The target is RNA 2',3'-cyclic phosphodiesterase from Halobacillus, possibly just one domain of it.

Target sequence: MTSHYFVGIPIDPSVIPFLSNWQETLQQHMDYKVWTHPEDFHITLKFLGPSSAEQLQSFVTRLDECDWPEAFSLTIGPGGYFGNPEKPRVFHVNVNLVPALKKIHQLVEEAGKHAGFALEDRRYTPHITLAKKWKGGQSPLIKEADLFAEKVELKVDRFCIFQIHPQQTPKYHKTAVYNLRKGPINGTAN

Starting binder sequence: MKSKDEIEDIVNQILDIAGSADLREALSELIYEIENGIMTEDEAIEEIKEILEDIEYEKNLRKLRR

The two are predicted to dock like this:
Amino acid sequence: MTSHYFVGIPIDPSVIPFLSNWQETLQQHMDYKVWTHPEDFHITLKFLGPSSAEQLQSFVTRLDECDWPEAFSLTIGPGGYFGNPEKPRVFHVNVNLVPALKKIHQLVEEAGKHAGFALEDRRYTPHITLAKKWKGGQSPLIKEADLFAEKVELKVDRFCIFQIHPQQTPKYHKTAVYNLRKGPINGTAN
Amino acid sequence: MKSKDEIEDIVNQILDIAGSADLREALSELIYEIENGIMTEDEAIEEIKEILEDIEYEKNLRKLRR
């Protein structure tokens, strides 16, 4: 029996009410089969899929050898989507691809390649999924995009390997945590 | 049984032509849901049709952007 995994950035609890509020607003316009549970919000770095214990062990060994960037901040928003704008299969929150995030993504992809996972050579589009598997309704991004125009800061101080338990709620369980170093401390600014 | 294996074979073939990381992730997740008995074969066929529509939409969008 082979479990499925992915690598991702968990969302700081202070940002979860913002995301949940957008889900509530979206529910007034659209119907989706899957609405992300508050404890399952994340930014995917790499989808691993079915992973043997040997592949994961090799992957973890490579991750432990990486020189990770320091903790950093992201801007998230505005709302976005994947798929046909008339039938958006995924409704998400955009994430800006700052240099530190790009570097983490690159290092994770390299580690995965050395551990036998497929290299993702398509453009990396970081995002936070609010809902997926469209079932009806009209996207508010067409005529009411200002409902999803706000941008907020998200602090990133770690990333994780998640195991997927699809019959549970929440379904993403951390199996490894990689803490990023704190930057230089300024006693007056902090 | 056989229908489940045939669906998984089709999904694996579609993975090679998916134009974006999110579509590849959706296909892999669909396999996992089938394996775990969360999704029936009929539901999987409907999901595959929706994913194929998105693949076609992406291809057409690339043509129009030029």
């Amino acid at each position: 029996m082979t479990s499925h995994y992915f690598v991702g950035i968990p969302i700081d609890p202070s940002v979860i009410p913002f995301l949940s509020n957008w889900q509530e607003t979206l529910q007034q316009h659209m119907d989706y089969k899957v609405w992300t549970h508050p404890e399952d919000f994340h930014i995917t770095l790499k989808f691993l899929g079915p992973s043997s214990a040997e592949q994961l062990q090799s992957f973890v060994t490579r991750l432990d050898e990486c020189d990770w960037p320091e903790a950093f901040s992201l801007t998230i928003g505005p709302g976005g989507y994947f798929g046909n704008p008339e039938k958006p299969r995924v409704f998400h929150v955009n994430v800006n691809l700052v240099p530190a995030l790009k570097k983490i993504h690159q290092l994770v992809e390299e580690a995965g390649k050395h551990a036998g996972f497929a290299l993702e050579d398509r453009r990396y589009t970081p995002h936070i999924t609010l809902a997926k598997k469209w079932k009806g309704g009209q996207s508010p991004l067409i005529k009411e995009a200002d409902l999803f125009a706000e941008k907020v800061e998200l602090k990133v101080d770690r990333f994780c390997i998640f195991q997927i338990h699809p019959q549970q709620t929440p379904k993403y369980h951390k199996t490894a945590v990689y803490n990023l170093r704190k930057g230089p401390i300024n006693g007056t600014a902090n | 049984m056989k229908s489940k294996d045939e669906i998984e074979d089709i999904v694996n073939q579609i993975l090679d032509i998916a134009g974006s990381a999110d579509l590849r992730e959706a296909l892999s997740e669909l396999i996992y849901e089938i394996e775990n008995g969360i999704m029936t074969e009929d539901e999987a066929i409907e999901e595959i049709k929706e994913i194929l529509e998105d693949i076609e939409y992406e291809k057409n969008l690339r043509k129009l952007r030029r």

All structures and binding effects here are computed rather than measured, so they may be mistaken.

## Variant 1: N36D/E47S

With N36D/E47S, computed binding stays about level, and the starting design remains the parent. On the binder's helix 2, D36 does what asparagine did, resting against target P166 and forming a backbone hydrogen bond to Q167. On helix 3, the short S47 gives up the glutamate's contact with target K133. Binder Y32 also loses its hydrogen bonds to the target backbone, so these contacts appear dispensable here.

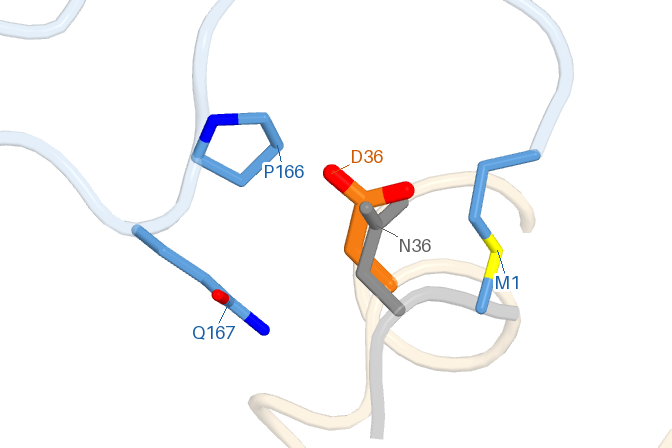
N36D beside target M1, P166 and Q167, with the old side chain gray, the new one orange and target residues blue. Here and below, any dashes link polar atoms that lie close in one sampled model; only those that persist from model to model count as bonds in the text.

## Variant 2: E29D/E33V

Computed binding goes down sharply with E29D/E33V, and the pair is discarded. In the parent, these helix 2 glutamates form salt bridges with target lysines: E29 with K132 and K171, and E33 with K133. The variant cannot be placed reliably on the target, so its contacts are unknown. Shortening one acid and removing the other plausibly spoils the charge match, but their effects cannot be separated here.

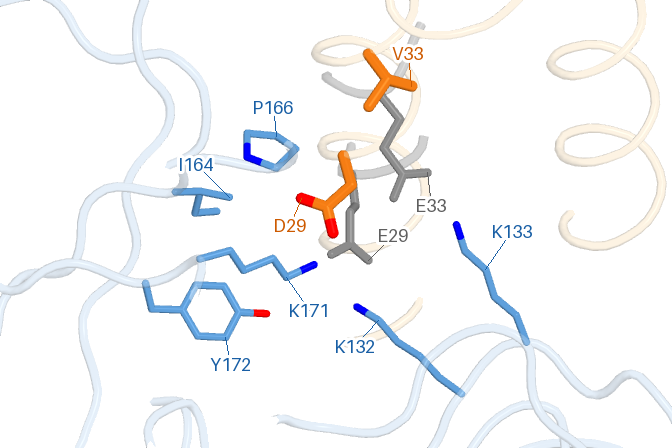
E29D/E33V near target K132, K133 and K171.

## Variant 3: A21F/Y32T/E47D

A21F/Y32T/E47D sends computed binding up, and this variant becomes the parent. On helix 2, A21 touched only target E120, whereas the phenylalanine ring also reaches Y124, T125 and H127. T32 covers less than tyrosine did, keeping target H4 and I164 but letting go of S3 and P166. D47 stays against target K133 and now forms a salt bridge with it. The added aromatic packing and the new charge pair are both reasonable explanations, though no substitution is tested alone.

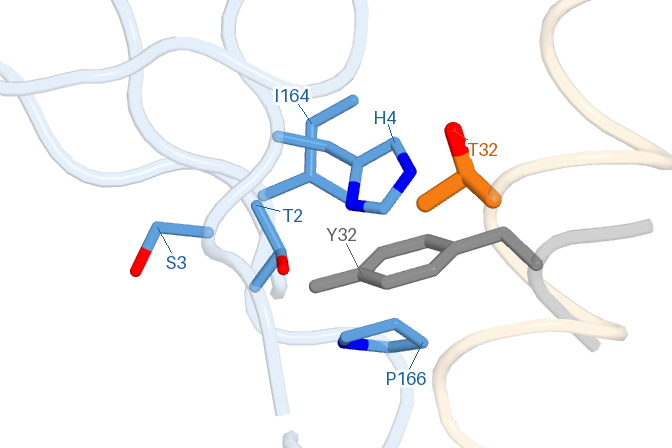
Y32T with target T2, S3, H4, I164 and P166.

## Variant 4: I38L/D47N

For I38L/D47N, computed binding goes down, so neither substitution is kept. L38, in the loop after helix 2, lies against target P166 and Q167 just as isoleucine did. N47 is about the size of aspartate but uncharged, and the salt bridge to target K133 dwindles to a glancing contact. Binder E50 also leaves target R89. The lost charge pair is a tempting explanation, but serine at 47 was tolerated in variant 1, so leucine may share the responsibility.

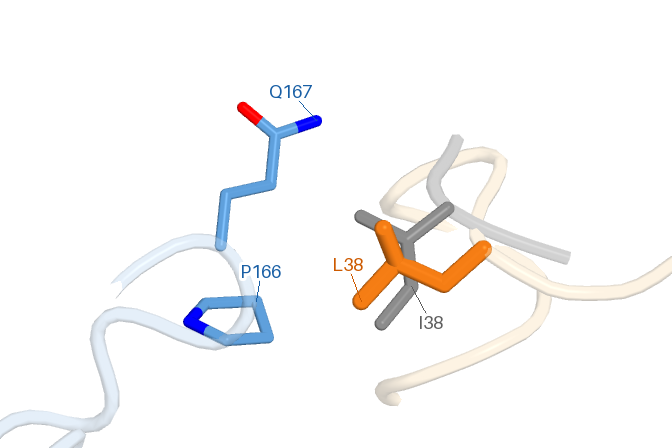
I38L next to target P166 and Q167.

## Variant 5: D22H/N36F

Computed binding goes up with D22H/N36F, and both substitutions are carried forward. H22, on helix 2, keeps the contact with target F82 and trades the salt bridge to R89 for a hydrogen bond. N36 touched target M1 and P166 in the parent, and the larger F36 extends that packing to H4 and Q167. Rings may suit both sites because they offer broad surfaces to the target's own rings and nonpolar groups, although the gain belongs to the pair.

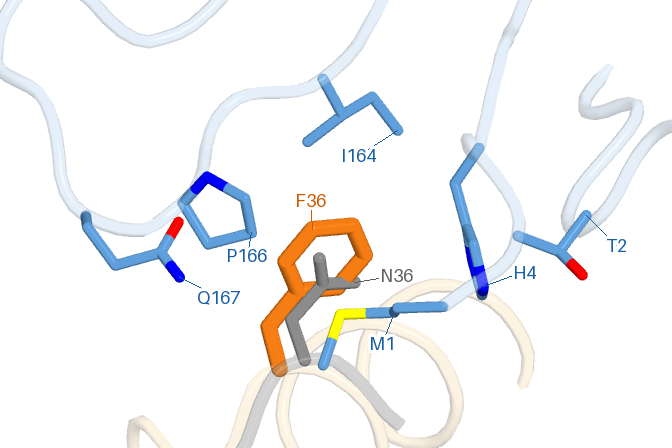
N36F among target M1, H4, P166 and Q167.

## Variant 6: G19K

G19K leaves computed binding essentially unchanged and is not adopted. Position 19 lies in the loop before helix 2, where glycine only grazes target R122, and lysine does no more. A positive side chain near an arginine might seem costly, but it probably stays too far away to matter. Elsewhere, binder F21 picks up target T125 while binder R24 loses its packing against target E120.

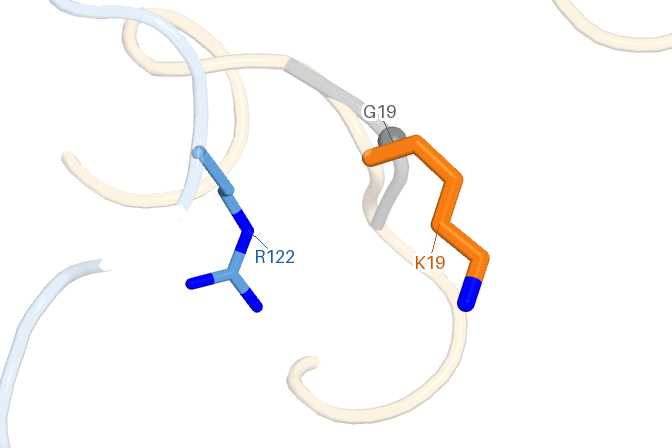
G19K and target R122.

## Variant 7: E29D

E29D alone makes no real difference to computed binding, and the parent keeps glutamate. The shorter acid still forms the salt bridge with target K132. Around it, binder F21 and R24 gain contact with target F47, and binder E25 loses a hydrogen bond to target T44. This suggests that the large drop in variant 2 came from E33V or from the combination, with the caveat that the parent has changed since then.

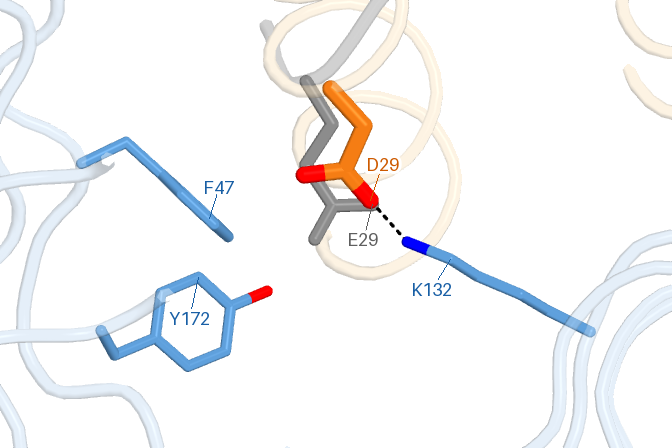
E29D with target F47, K132 and Y172.

## Variant 8: I38A

With I38A, computed binding goes up, giving a new parent. Isoleucine in this loop lay against target P166 and Q167, while alanine touches only P166. The added contacts appear along helix 2, where binder E25 settles against target T44, and binder E29 meets target F47 and forms a salt bridge with K171. The smaller side chain may let the helix sit more snugly. Whatever the mechanism, this improvement can be assigned to a single substitution.

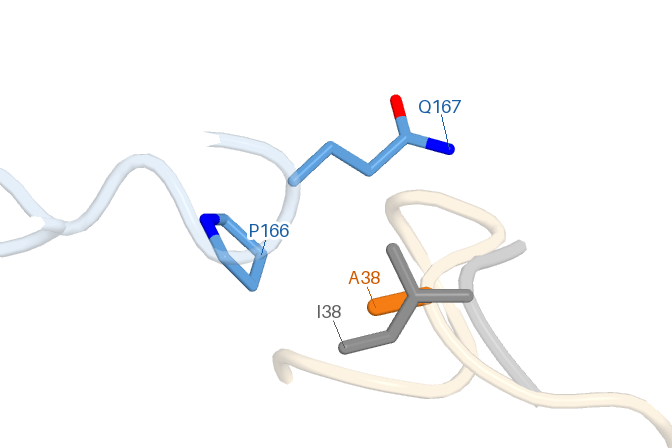
I38A beside target P166 and Q167.

## Variant 9: G19K/R24L/I45E

G19K/R24L/I45E brings computed binding down and is set aside. K19 again only brushes target R122, and position 45 on helix 3 makes no lasting target contact with either side chain. On helix 2, L24 still lies against target E120 and R122 but cannot form arginine's salt bridge with E120. That loss may outweigh the relief of removing a positive charge near R122. Binder E29 also loses target K171 and Y172, and an effect of I45E on the binder's own fold cannot be excluded.

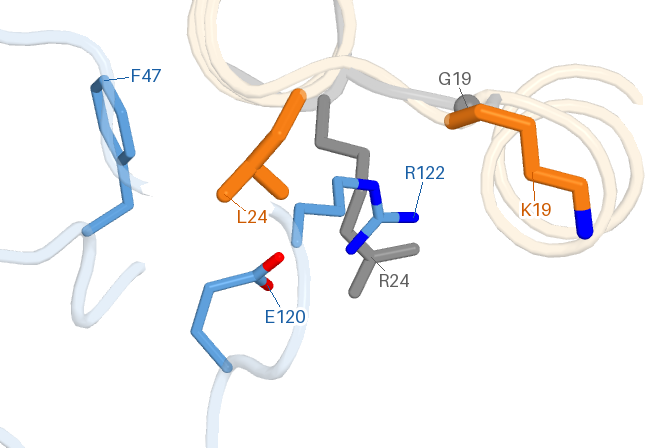
R24L and G19K near target F47, E120 and R122.

## Variant 10: E25Q/A26Y/I51E

Computed binding goes down steeply for E25Q/A26Y/I51E, which is rejected. In the parent, E25 hydrogen bonds to target T44 and H127, A26 just reaches target R89, and I51 on helix 3 rests against that same arginine. No trustworthy arrangement of the complex emerges, so the cause is uncertain. Glutamine could weaken the hydrogen bonds, tyrosine could crowd a site that held only a methyl group, and glutamate could disrupt nonpolar packing at 51.

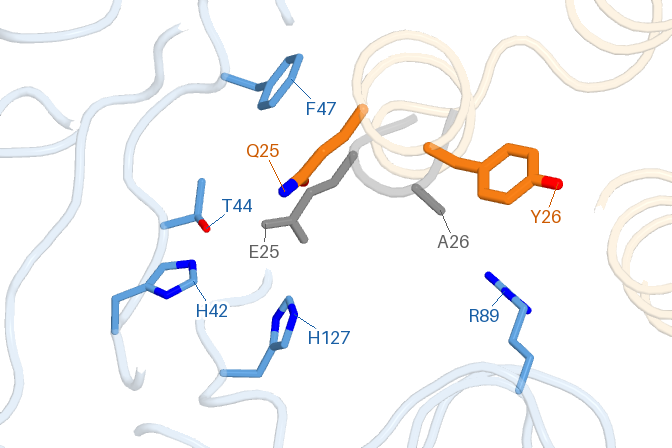
E25Q/A26Y with target T44, F47, R89 and H127.

## Variant 11: R24L/E29D

Under R24L/E29D, computed binding goes down, and the parent stays. L24 adds contact with target F47 but again lacks the salt bridge to E120. D29 holds target K132 while losing F47, K171 and Y172, all of which the longer glutamate reaches in this parent. Aspartate was tolerated in variant 7, when E29 had less to lose. Either substitution could be responsible, though R24L has now appeared in two variants with weaker predicted binding.

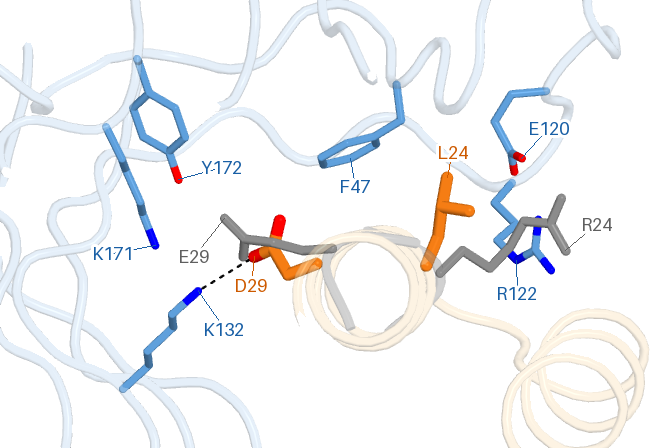
R24L/E29D with target F47, E120, R122, K132, K171 and Y172.

## Variant 12: G19Q/S20Q/I51Q

G19Q/S20Q/I51Q takes computed binding far down, and none of it is kept. The parent's loop residues G19 and S20 only skim target R122, while I51 sits against target R89. The variant has no dependable binding geometry to inspect. Since position 19 accepted lysine in variant 6, suspicion falls more on the other two. As in variant 10, a polar residue replaces I51, hinting that this isoleucine supports the interface or the binder's fold.

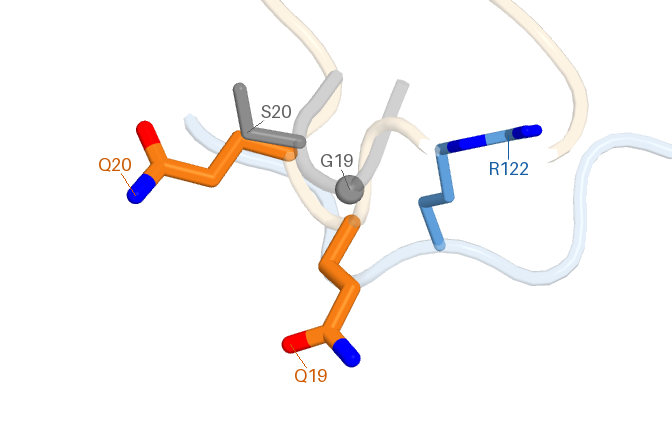
G19Q/S20Q near target R122.

## Variant 13: H22L/E25F/Y57D

Computed binding goes down a long way with H22L/E25F/Y57D, so the parent is retained. L22 touches target F82 and H127 but cannot hydrogen bond to R89. F25 lies against target T44 and F47, giving up glutamate's hydrogen bonds to T44 and H127. On helix 3, Y57 covered the target loop of G83, N84 and P85, whereas D57 scarcely reaches N84. Binder D54 also loses its salt bridge to target R89, with binder E50 stepping in. The new nonpolar contacts apparently cannot make up for these combined losses.

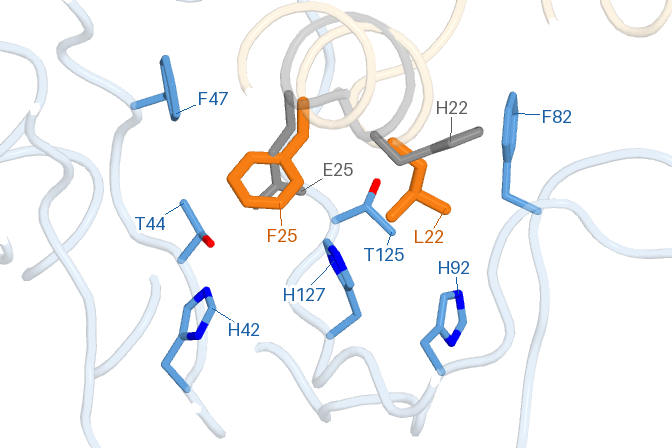
H22L/E25F among target T44, F47, F82 and H127.

## Variant 14: H22L/R24K/S28Q

With H22L/R24K/S28Q, computed binding goes down, and the variant is dropped. K24 preserves the salt bridge to target E120, and Q28 touches target F47 as serine did. L22 spreads over target F82, T125 and H127 but again lacks the hydrogen bond to R89. The helix 2 contacts that arrived with I38A also disappear. The missing hydrogen bond or a shift in the helix could explain the result, but neither is isolated.

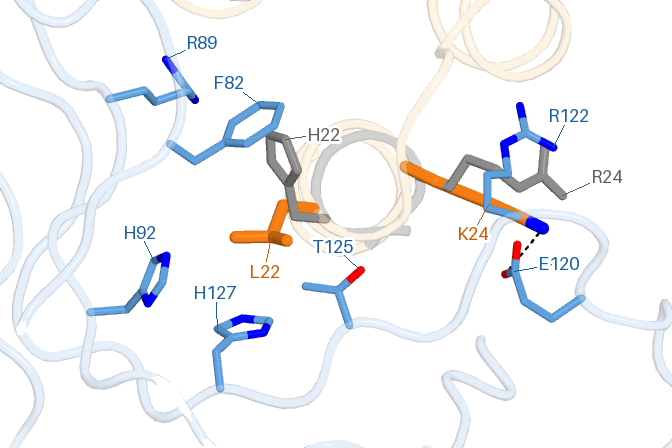
R24K/H22L with target F82, R89, E120, R122 and H127.

## Variant 15: K59E

K59E holds computed binding about where it was and is not taken forward. Neither lysine nor glutamate at this helix 3 position makes steady contact with the target, which probably explains why even a charge reversal has so little effect.

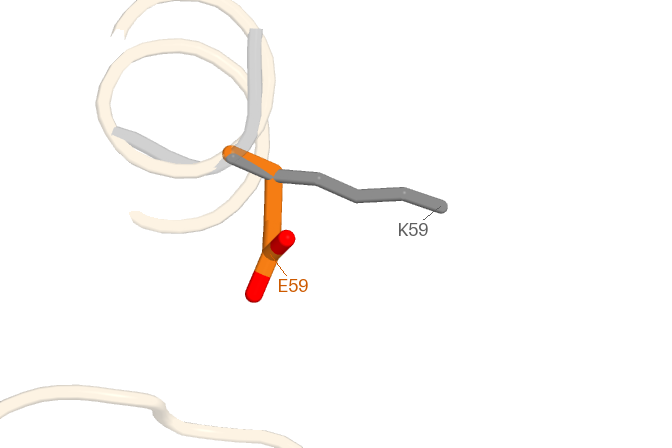
K59E, with no target residue close enough to draw.

## Variant 16: I55M

Computed binding hardly moves with I55M, and the parent is unchanged. Position 55 is also on helix 3 and has no persistent target contact before or after. Swapping one nonpolar side chain for another here seems to leave the interface alone.

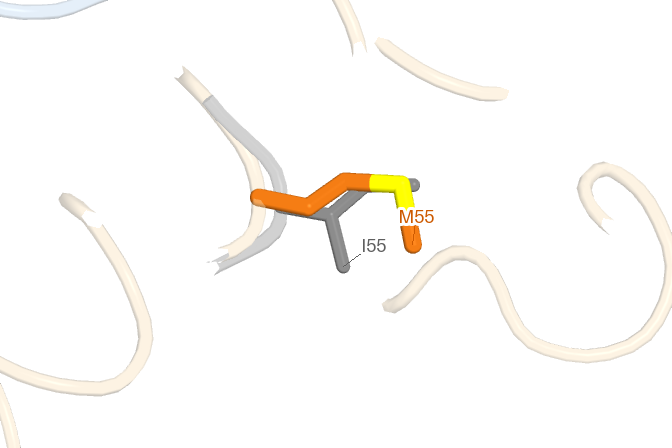
I55M, with no target residue near enough to show.

## The final design and what the target favors

The best design overall is variant 8, which carries A21F/D22H/Y32T/N36F/I38A/E47D. Its computed binding is far above that of the start, and its interface is predicted with confidence.

Final binder sequence: MKSKDEIEDIVNQILDIAGSFHLREALSELITEIEFGAMTEDEAIEDIKEILEDIEYEKNLRKLRR

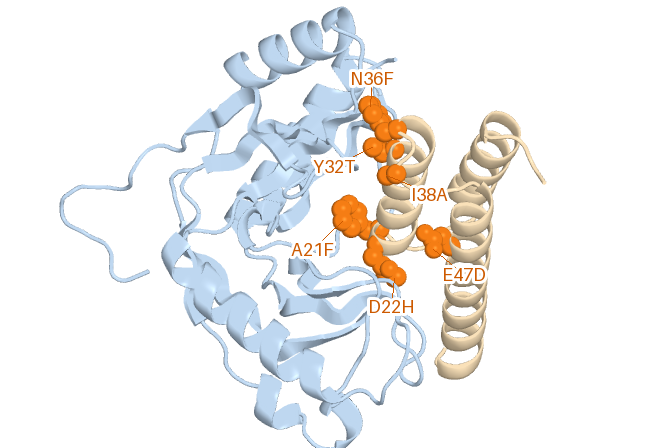
The whole final complex, with the target pale blue, the binder pale orange and side chains that differ from the start as orange spheres.

The predictions favor an interface built mainly on helix 2, with rings toward both ends. Binder F21 meets target E120, Y124 and H127, and binder H22 combines packing on target F82 with a hydrogen bond to R89. At the far end, binder F36 covers target M1, H4 and P166, and a compact T32 suffices against target H4 and I164. In the following loop, a small side chain at 38 is preferred, and A38 is the only improvement shown in isolation.

Between the rings, the predictions favor polar and charged partners. Binder R24 pairs with target E120, and binder E25 hydrogen bonds to target T44 and H127. Binder E29, E33 and D47 supply acids for the target's lysines K132, K133 and K171. Helix 3 also holds target R89 with I51 and D54, and lays Y57 over the target's G83 to P85 loop.

Changes to avoid, judging from combined substitutions only, are leucine at binder 22 or 24, loss of the acid at 25 or 33, a polar residue at 51 and aspartate at 57. Binder positions 19, 55 and 59 accept the single substitutions tried, with no predicted gain in binding.